Scientist: The target is chorismate mutase from Methanobacteriaceae: MEHQSLNKERFKDLENSKKILEDSRREIDQIDSELIDLIQKRTSLAKDIVMAKIALDMDIYDESREKLIYEKIIKIANDKDLNENIRNSIIEIVNILTSLSKSEQKKIIDKNL

The starting antibody Fv, numbered sequentially along each chain, is: VH: QVQLQQSGPRLVRPSQTLSLTCAISGDSVSSSVSIWSWIRQSPSRGLEWLGRTSYQYKWDNEYAVSVKSRITVNPDTSRNQFTLQLNSVTPEDTALYYCARSNNGFFPIMFDYWGQGTLVTVSS VL: QSALTQPASVSGSPGQSITISCTGTSSDVRSGDGATWYQQHPDKAPKVLLYYADKRPSGVSSRFSGSKSGNTASLTISGLQAEDQADYHCSSRASGDTWVFGGGTKLTVL

Predicted complex (target, then binder):
Amino acid sequence: MEHQSLNKERFKDLENSKKILEDSRREIDQIDSELIDLIQKRTSLAKDIVMAKIALDMDIYDESREKLIYEKIIKIANDKDLNENIRNSIIEIVNILTSLSKSEQKKIIDKNL
Amino acid sequence: QVQLQQSGPRLVRPSQTLSLTCAISGDSVSSSVSIWSWIRQSPSRGLEWLGRTSYQYKWDNEYAVSVKSRITVNPDTSRNQFTLQLNSVTPEDTALYYCARSNNGFFPIMFDYWGQGTLVTVSS
Amino acid sequence: QSALTQPASVSGSPGQSITISCTGTSSDVRSGDGATWYQQHPDKAPKVLLYYADKRPSGVSSRFSGSKSGNTASLTISGLQAEDQADYHCSSRASGDTWVFGGGTKLTVL
């Protein structure tokens, strides 16, 4: 009874079910490729961010900016009517991406001591 | 659920080394999103952050200026714990010692889990 | 000298509102959006009440609220109750990727 939102008529034909599975897997593969590209692009901004922070005499930690990003993520999740499990997962993913960006920034700072 | 369990001696003689251990369950000491700190509390100074260890692209440590010359915080990945060593203690180091976790990302920024506390007395 | 200044004590009667301030003492120590508030009852570890100055963790009563203005963060407790009698600490980030705490405020409920 889980997945009661599934359209059972759509899945009653074995050949149609096989096609849906194959199409879904292909779409996931494309999405995963796009996610990796976006993560790489997001992470690559660490150099520009840290160099700008150095020029502006700023700490790596910018609590006001981090608070704004946190609030934006929550607003996006609420606007999309995401359930709590998906919202909490997105917050965790963004937290990992933020930690990755800070790690790359610190690496650049350490290299240019 | 994350839990931090402290252990170590409660009485240390002046000039000796104070050593405390914080065992972690529900998280990993090597988690890239976690920062592992030692904090102490005394009536005269209140809460005082002492130092931390975290793993990002490498193990990284930072210490409060007031104790920087005497302190070491070490992770132990095999036992999933981290330790405090404070050298050359004096009675001014008598305090209630806590280990605590904070987040290395940007949501949220707080010490969200604390150990139970260890009262360490430095006396002859 | 604490890098964050809090009043040493504050008191109020049940049902009243009280406010505790936390102000950074130098240009390198700020008490703004990065302010975190903790409640500590006797013989217990501090517990987070607020983070990012005004955000509450799940399970913290809405009677606790926060605000910021310049280099000062404020904790307000409305509808004061006997169990609110505790020590209250603020913390913030300091330059060089470190943390600092205020001296703490003892709240007495009369």

All structures and outcomes here are computed predictions, judged at the binding interface, rather than measurements.

What happens with leucine in place of light Gly34, in CDR-L1?

Colleague: Predicted binding is reduced. Glycine only grazes target Glu63, while leucine rests against Glu63 and Lys67. However, light Asp33, heavy Asn103 and heavy Gly105 lose hydrogen bonds, suggesting that the added bulk shifts the fit. The starting design remains the running best.

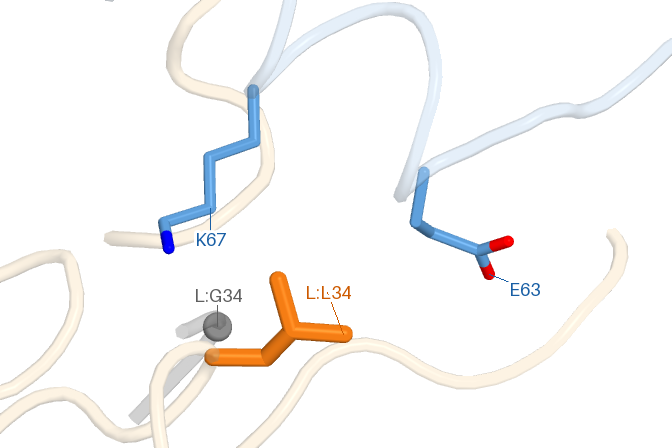
Leucine (orange) in place of light Gly34 (gray), with target Glu63 and Lys67 (blue) and the old binder overlaid on the new pose. Each close-up shows one of several predicted models, with close polar atoms joined by dashes; the text goes by what most predictions agree on, which may be fewer bonds.

Scientist: And glutamate in place of light Asp33, next door?

Colleague: Predicted affinity decreases. Aspartate hydrogen-bonds to target Ser64 and forms a salt bridge with Lys67, whereas glutamate hardly meets either. The charge is the same, so the extra length probably misplaces the carboxylate. Aspartate stays.

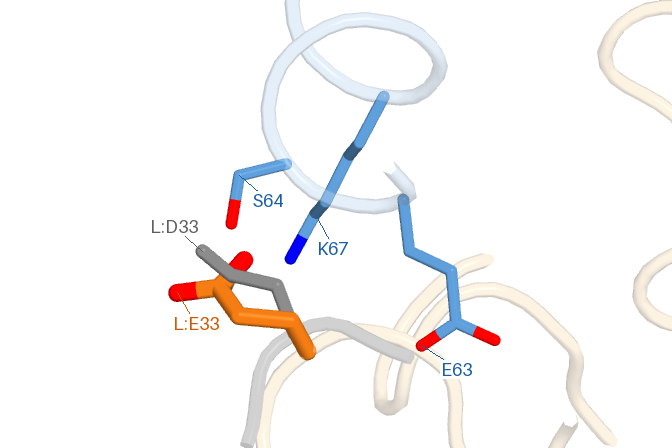
Glutamate in place of light Asp33, with target Glu63, Ser64 and Lys67.

Scientist: What about serine in place of heavy Pro108, in CDR-H3?

Colleague: The predicted effect is positive, and this candidate becomes the running best. Proline has no consistent target contact, and serine only brushes target Glu66 and Lys102. Nearby, though, heavy Asn104 gains packing against target Ser99 and a hydrogen bond to Ser103. Removing proline's backbone constraint may let the loop settle better.

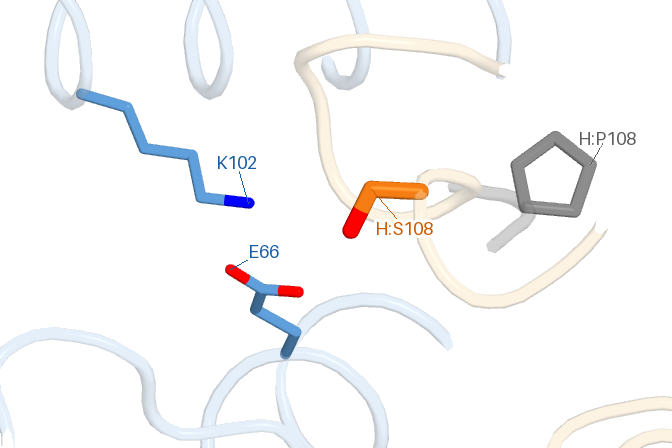
Serine in place of heavy Pro108, with target Glu66 and Lys102 and the old binder overlaid on the new pose.

Scientist: Suppose we combine glutamate in place of heavy Asp60 in CDR-H2 with threonine in place of both heavy Ser108 and light framework Tyr51?

Colleague: That candidate is far less likely to bind, by the model, and is dropped. Beforehand, the aspartate pairs with target Lys106 and the tyrosine lies against target Tyr70. Afterward, the antibody cannot be placed reliably, so contacts cannot show which mutation is responsible.

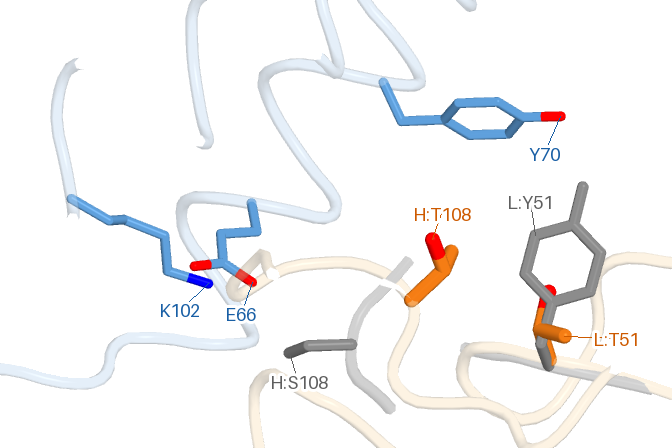
Threonine in place of heavy Ser108 and light Tyr51, overlaid on the earlier pose, with target Glu66, Tyr70 and Lys102.

Scientist: How about valine in place of heavy Phe106, tyrosine in place of light Arg30, and phenylalanine in place of light Tyr52?

Colleague: Together they are predicted to weaken binding, so none is kept. In CDR-H3, valine loses phenylalanine's reach to target Ile69, Tyr70, Ile91 and Val94. In CDR-L1, arginine's salt bridges to target Asp59 and Glu63 disappear, while light Phe52 preserves its CDR-L2 contacts. Either loss could explain the result.

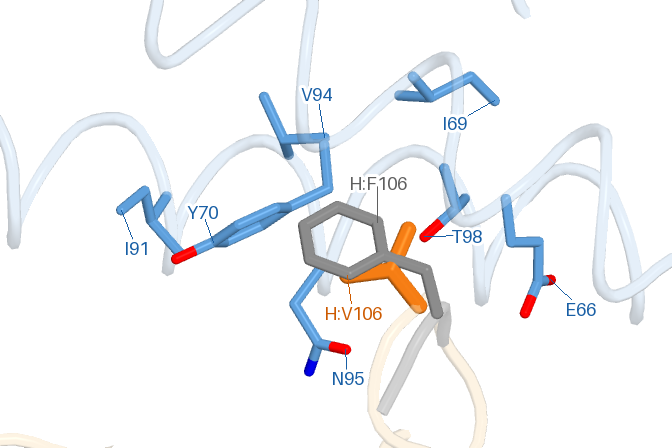
Valine in place of heavy Phe106, with target residues including Ile69, Tyr70, Ile91 and Val94.

Scientist: What comes of glutamate in place of heavy Gln56, serine in place of light Asp54, and leucine in place of light Lys55?

Colleague: The predicted effect is negative, and the running best stands. The glutamate gives CDR-H2 a new salt bridge to target Lys106, but CDR-L2 gives up its bridges to target Lys67 and Glu71. The trade appears unfavorable, though no mutation is tested alone.

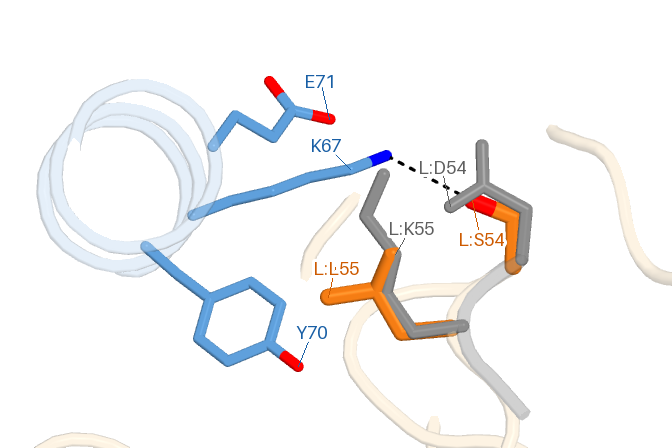
Serine in place of light Asp54 and leucine in place of light Lys55, with target Lys67, Tyr70 and Glu71.

Scientist: And histidine in place of light Asp33?

Colleague: Predicted affinity decreases, so aspartate is retained. Histidine makes neither the hydrogen bond to target Ser64 nor the salt bridge to Lys67. Taken with the glutamate result, this suggests the site needs both a short side chain and a negative charge.

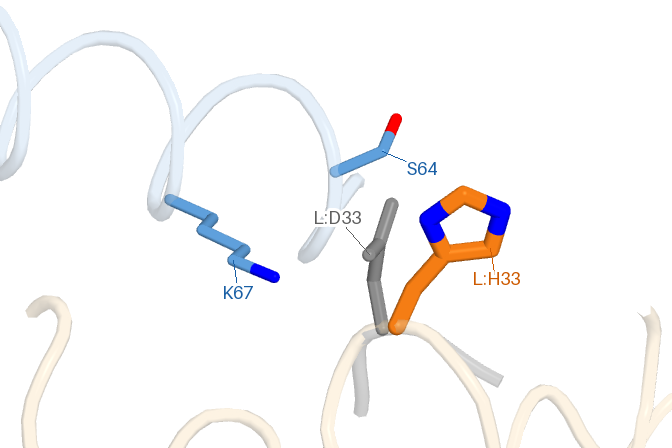
Histidine in place of light Asp33, with target Ser64 and Lys67.

Scientist: What does asparagine in place of light Tyr51 do?

Colleague: Predicted binding is essentially unchanged, and the mutation is not adopted. Tyrosine's packing and hydrogen bond with target Tyr70 vanish, while heavy Ser108 gains a hydrogen bond to target Glu66. Either that compensates, or the tyrosine contributes little.

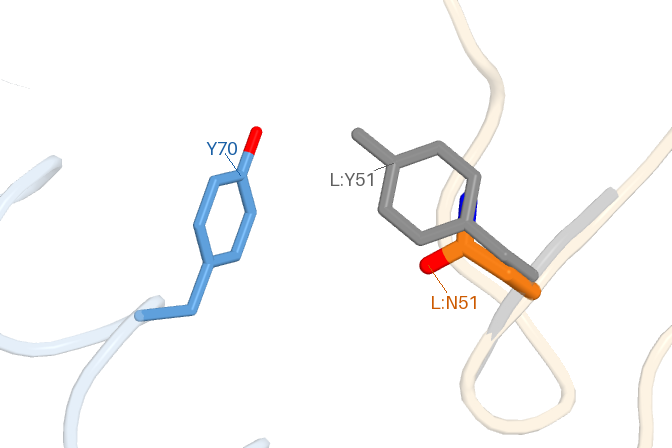
Asparagine in place of light Tyr51, with target Tyr70.

Scientist: How does glutamine in place of heavy Asn104, in CDR-H3, fare?

Colleague: Predicted affinity decreases sharply. Asparagine hydrogen-bonds to target Ser99 and Ser103 and, through its backbone, to Lys102. Glutamine makes only a backbone hydrogen bond to target Asn95. The same amide, one carbon farther out, apparently cannot fit that network, so asparagine stays.

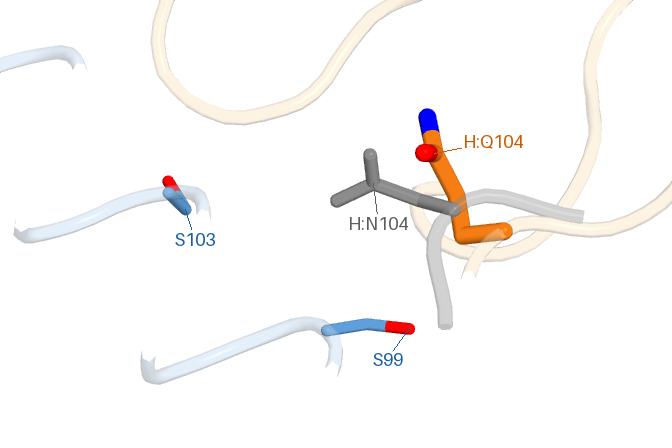
Glutamine in place of heavy Asn104, with target Ser99 and Ser103.

Scientist: What about leucine in place of both heavy Phe106 and heavy Met110, with phenylalanine in place of light Tyr51?

Colleague: Predicted binding is improved, and all three enter the running best. Heavy Leu106 covers less of the target than phenylalanine but, unlike valine, still reaches target Ile69 and Val94. Light Phe51 lies against target Tyr70 without the former hydrogen bond. Heavy position 110, in CDR-H3, has no lasting target contact either way. These contacts do not explain the gain or single out a mutation.

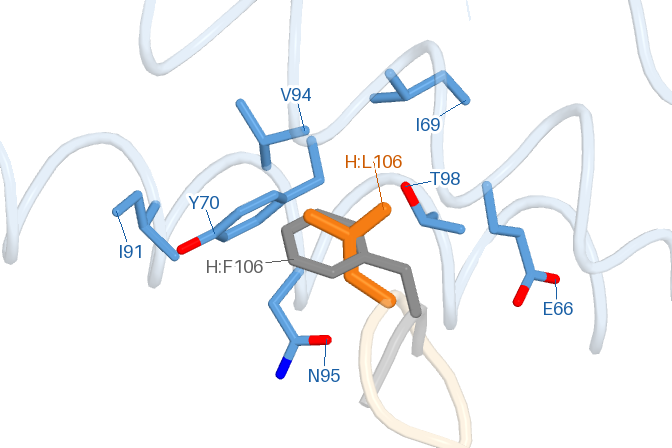
Leucine in place of heavy Phe106, with target residues including Ile69, Val94, Asn95 and Thr98.

Scientist: And glutamine in place of light Gly34?

Colleague: The predicted effect is about neutral, so glycine remains. Glutamine makes fuller contact with target Glu63, but light Asp33 loses its hydrogen bond to target Ser64, as it does with leucine here. Filling this space seems to trade one contact for another.

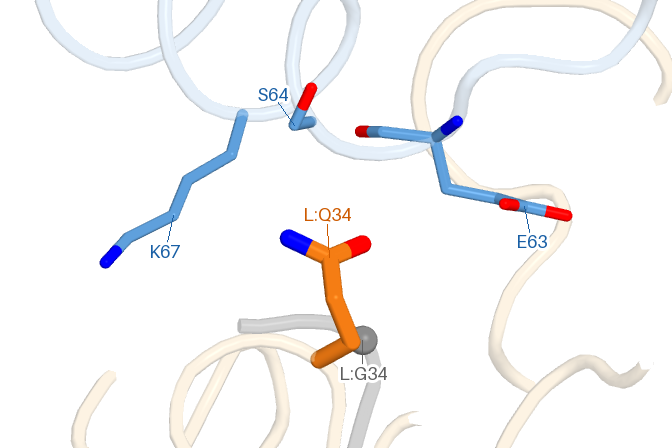
Glutamine in place of light Gly34, with target Glu63, Ser64 and Lys67.

Scientist: What happens with asparagine in place of heavy Gly105, in CDR-H3?

Colleague: Predicted binding is greatly reduced, and the candidate is set aside. Glycine offers just a backbone hydrogen bond to target Lys102, while asparagine touches and hydrogen-bonds to both Thr98 and Lys102. Yet heavy Asn104 loses a hydrogen bond to target Ser99, and heavy Leu106 loses contact with target Thr98. The new side chain probably crowds its neighbors.

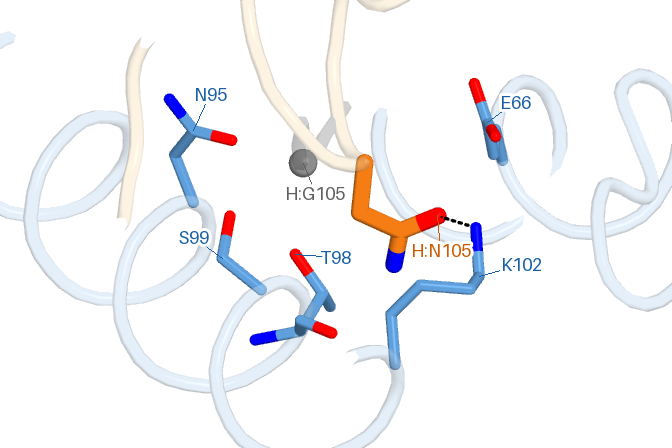
Asparagine in place of heavy Gly105, with target residues including Thr98, Ser99 and Lys102.

Scientist: How about serine in place of heavy Ile109, in the same loop?

Colleague: Predicted affinity increases, making this the running best. Both residues merely skim target Glu63, so the benefit looks indirect. The backbone of heavy Ser108 gains a hydrogen bond to target Glu66, and light Arg93 gains a salt bridge to target Glu63. A smaller, polar residue may leave room for these pairings.

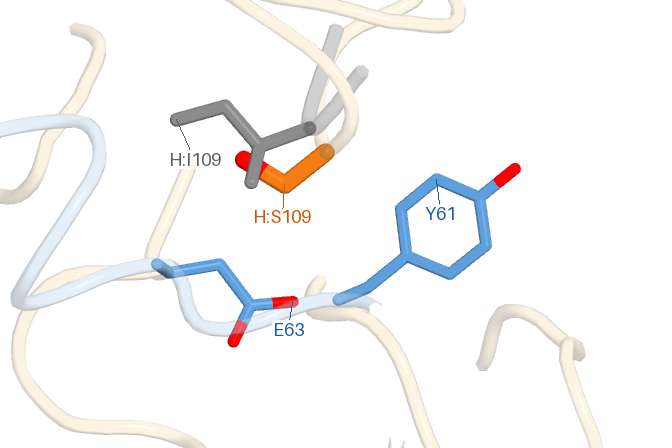
Serine in place of heavy Ile109, with target Tyr61 and Glu63.

Scientist: With that serine present, what does asparagine in place of heavy Gly105 do?

Colleague: It is again predicted to weaken binding greatly, so glycine is kept. Asparagine engages target Thr98, but glycine's backbone bond to target Lys102 disappears, as does the bond from heavy Asn104 to target Ser99's neighbor-facing loop partner, Tyr61. A large penalty in both backgrounds suggests that the loop needs glycine's small size or flexibility.

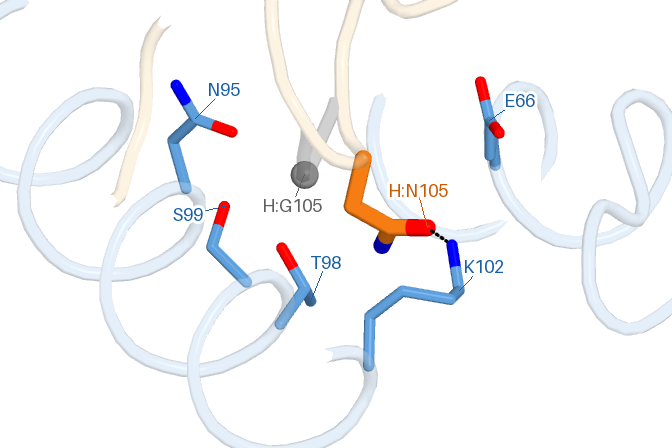
Asparagine in place of heavy Gly105, with target Glu66, Asn95, Thr98, Ser99 and Lys102.

Scientist: Which design is best overall?

Colleague: The one carrying heavy Leu106, Ser108, Ser109 and Leu110 with light Phe51. Its modelled interface is confident, and predicted binding is much improved over the start.

Its sequence is: VH: QVQLQQSGPRLVRPSQTLSLTCAISGDSVSSSVSIWSWIRQSPSRGLEWLGRTSYQYKWDNEYAVSVKSRITVNPDTSRNQFTLQLNSVTPEDTALYYCARSNNGLFSSLFDYWGQGTLVTVSS VL: QSALTQPASVSGSPGQSITISCTGTSSDVRSGDGATWYQQHPDKAPKVLLFYADKRPSGVSSRFSGSKSGNTASLTISGLQAEDQADYHCSSRASGDTWVFGGGTKLTVL

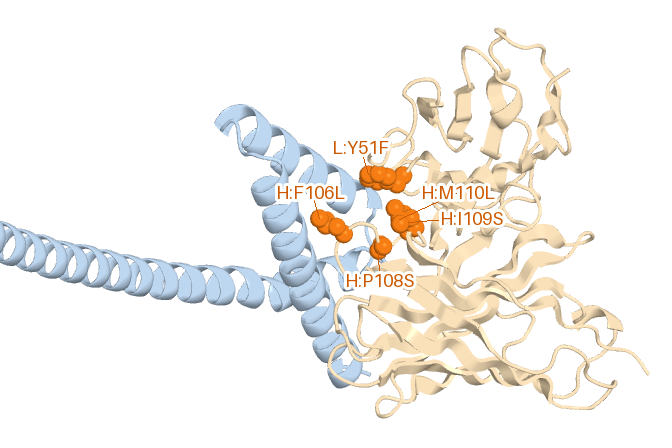
The final complex, with the target pale blue, the binder pale orange and side chains that differ from the start as orange spheres.

Scientist: So what does this target want from a binder?

Colleague: The predictions favor a closely fitted CDR-H3: a short amide at heavy 104 for target Ser99, glycine at heavy 105, and a hydrophobic residue at heavy 106 long enough to reach target Ile69 and Val94. Small, polar serines suit heavy 108 and 109.

Around that loop, they favor complementary charges. Light Asp33 and Asp54 meet target Lys67, light Lys55 meets target Glu71, and light Arg30 and Arg93 meet target Glu63. Heavy Lys58 and Asp60 pair with target Asp110 and Lys106, respectively. Of these, only light Asp33 is tested alone. Light 51 can do without its hydroxyl.

The predictions argue against lengthening light Asp33 or heavy Asn104 and against adding bulk at heavy Gly105, and they show no benefit from enlarging light Gly34. A new contact seems worth little when it disturbs those already fitted around it.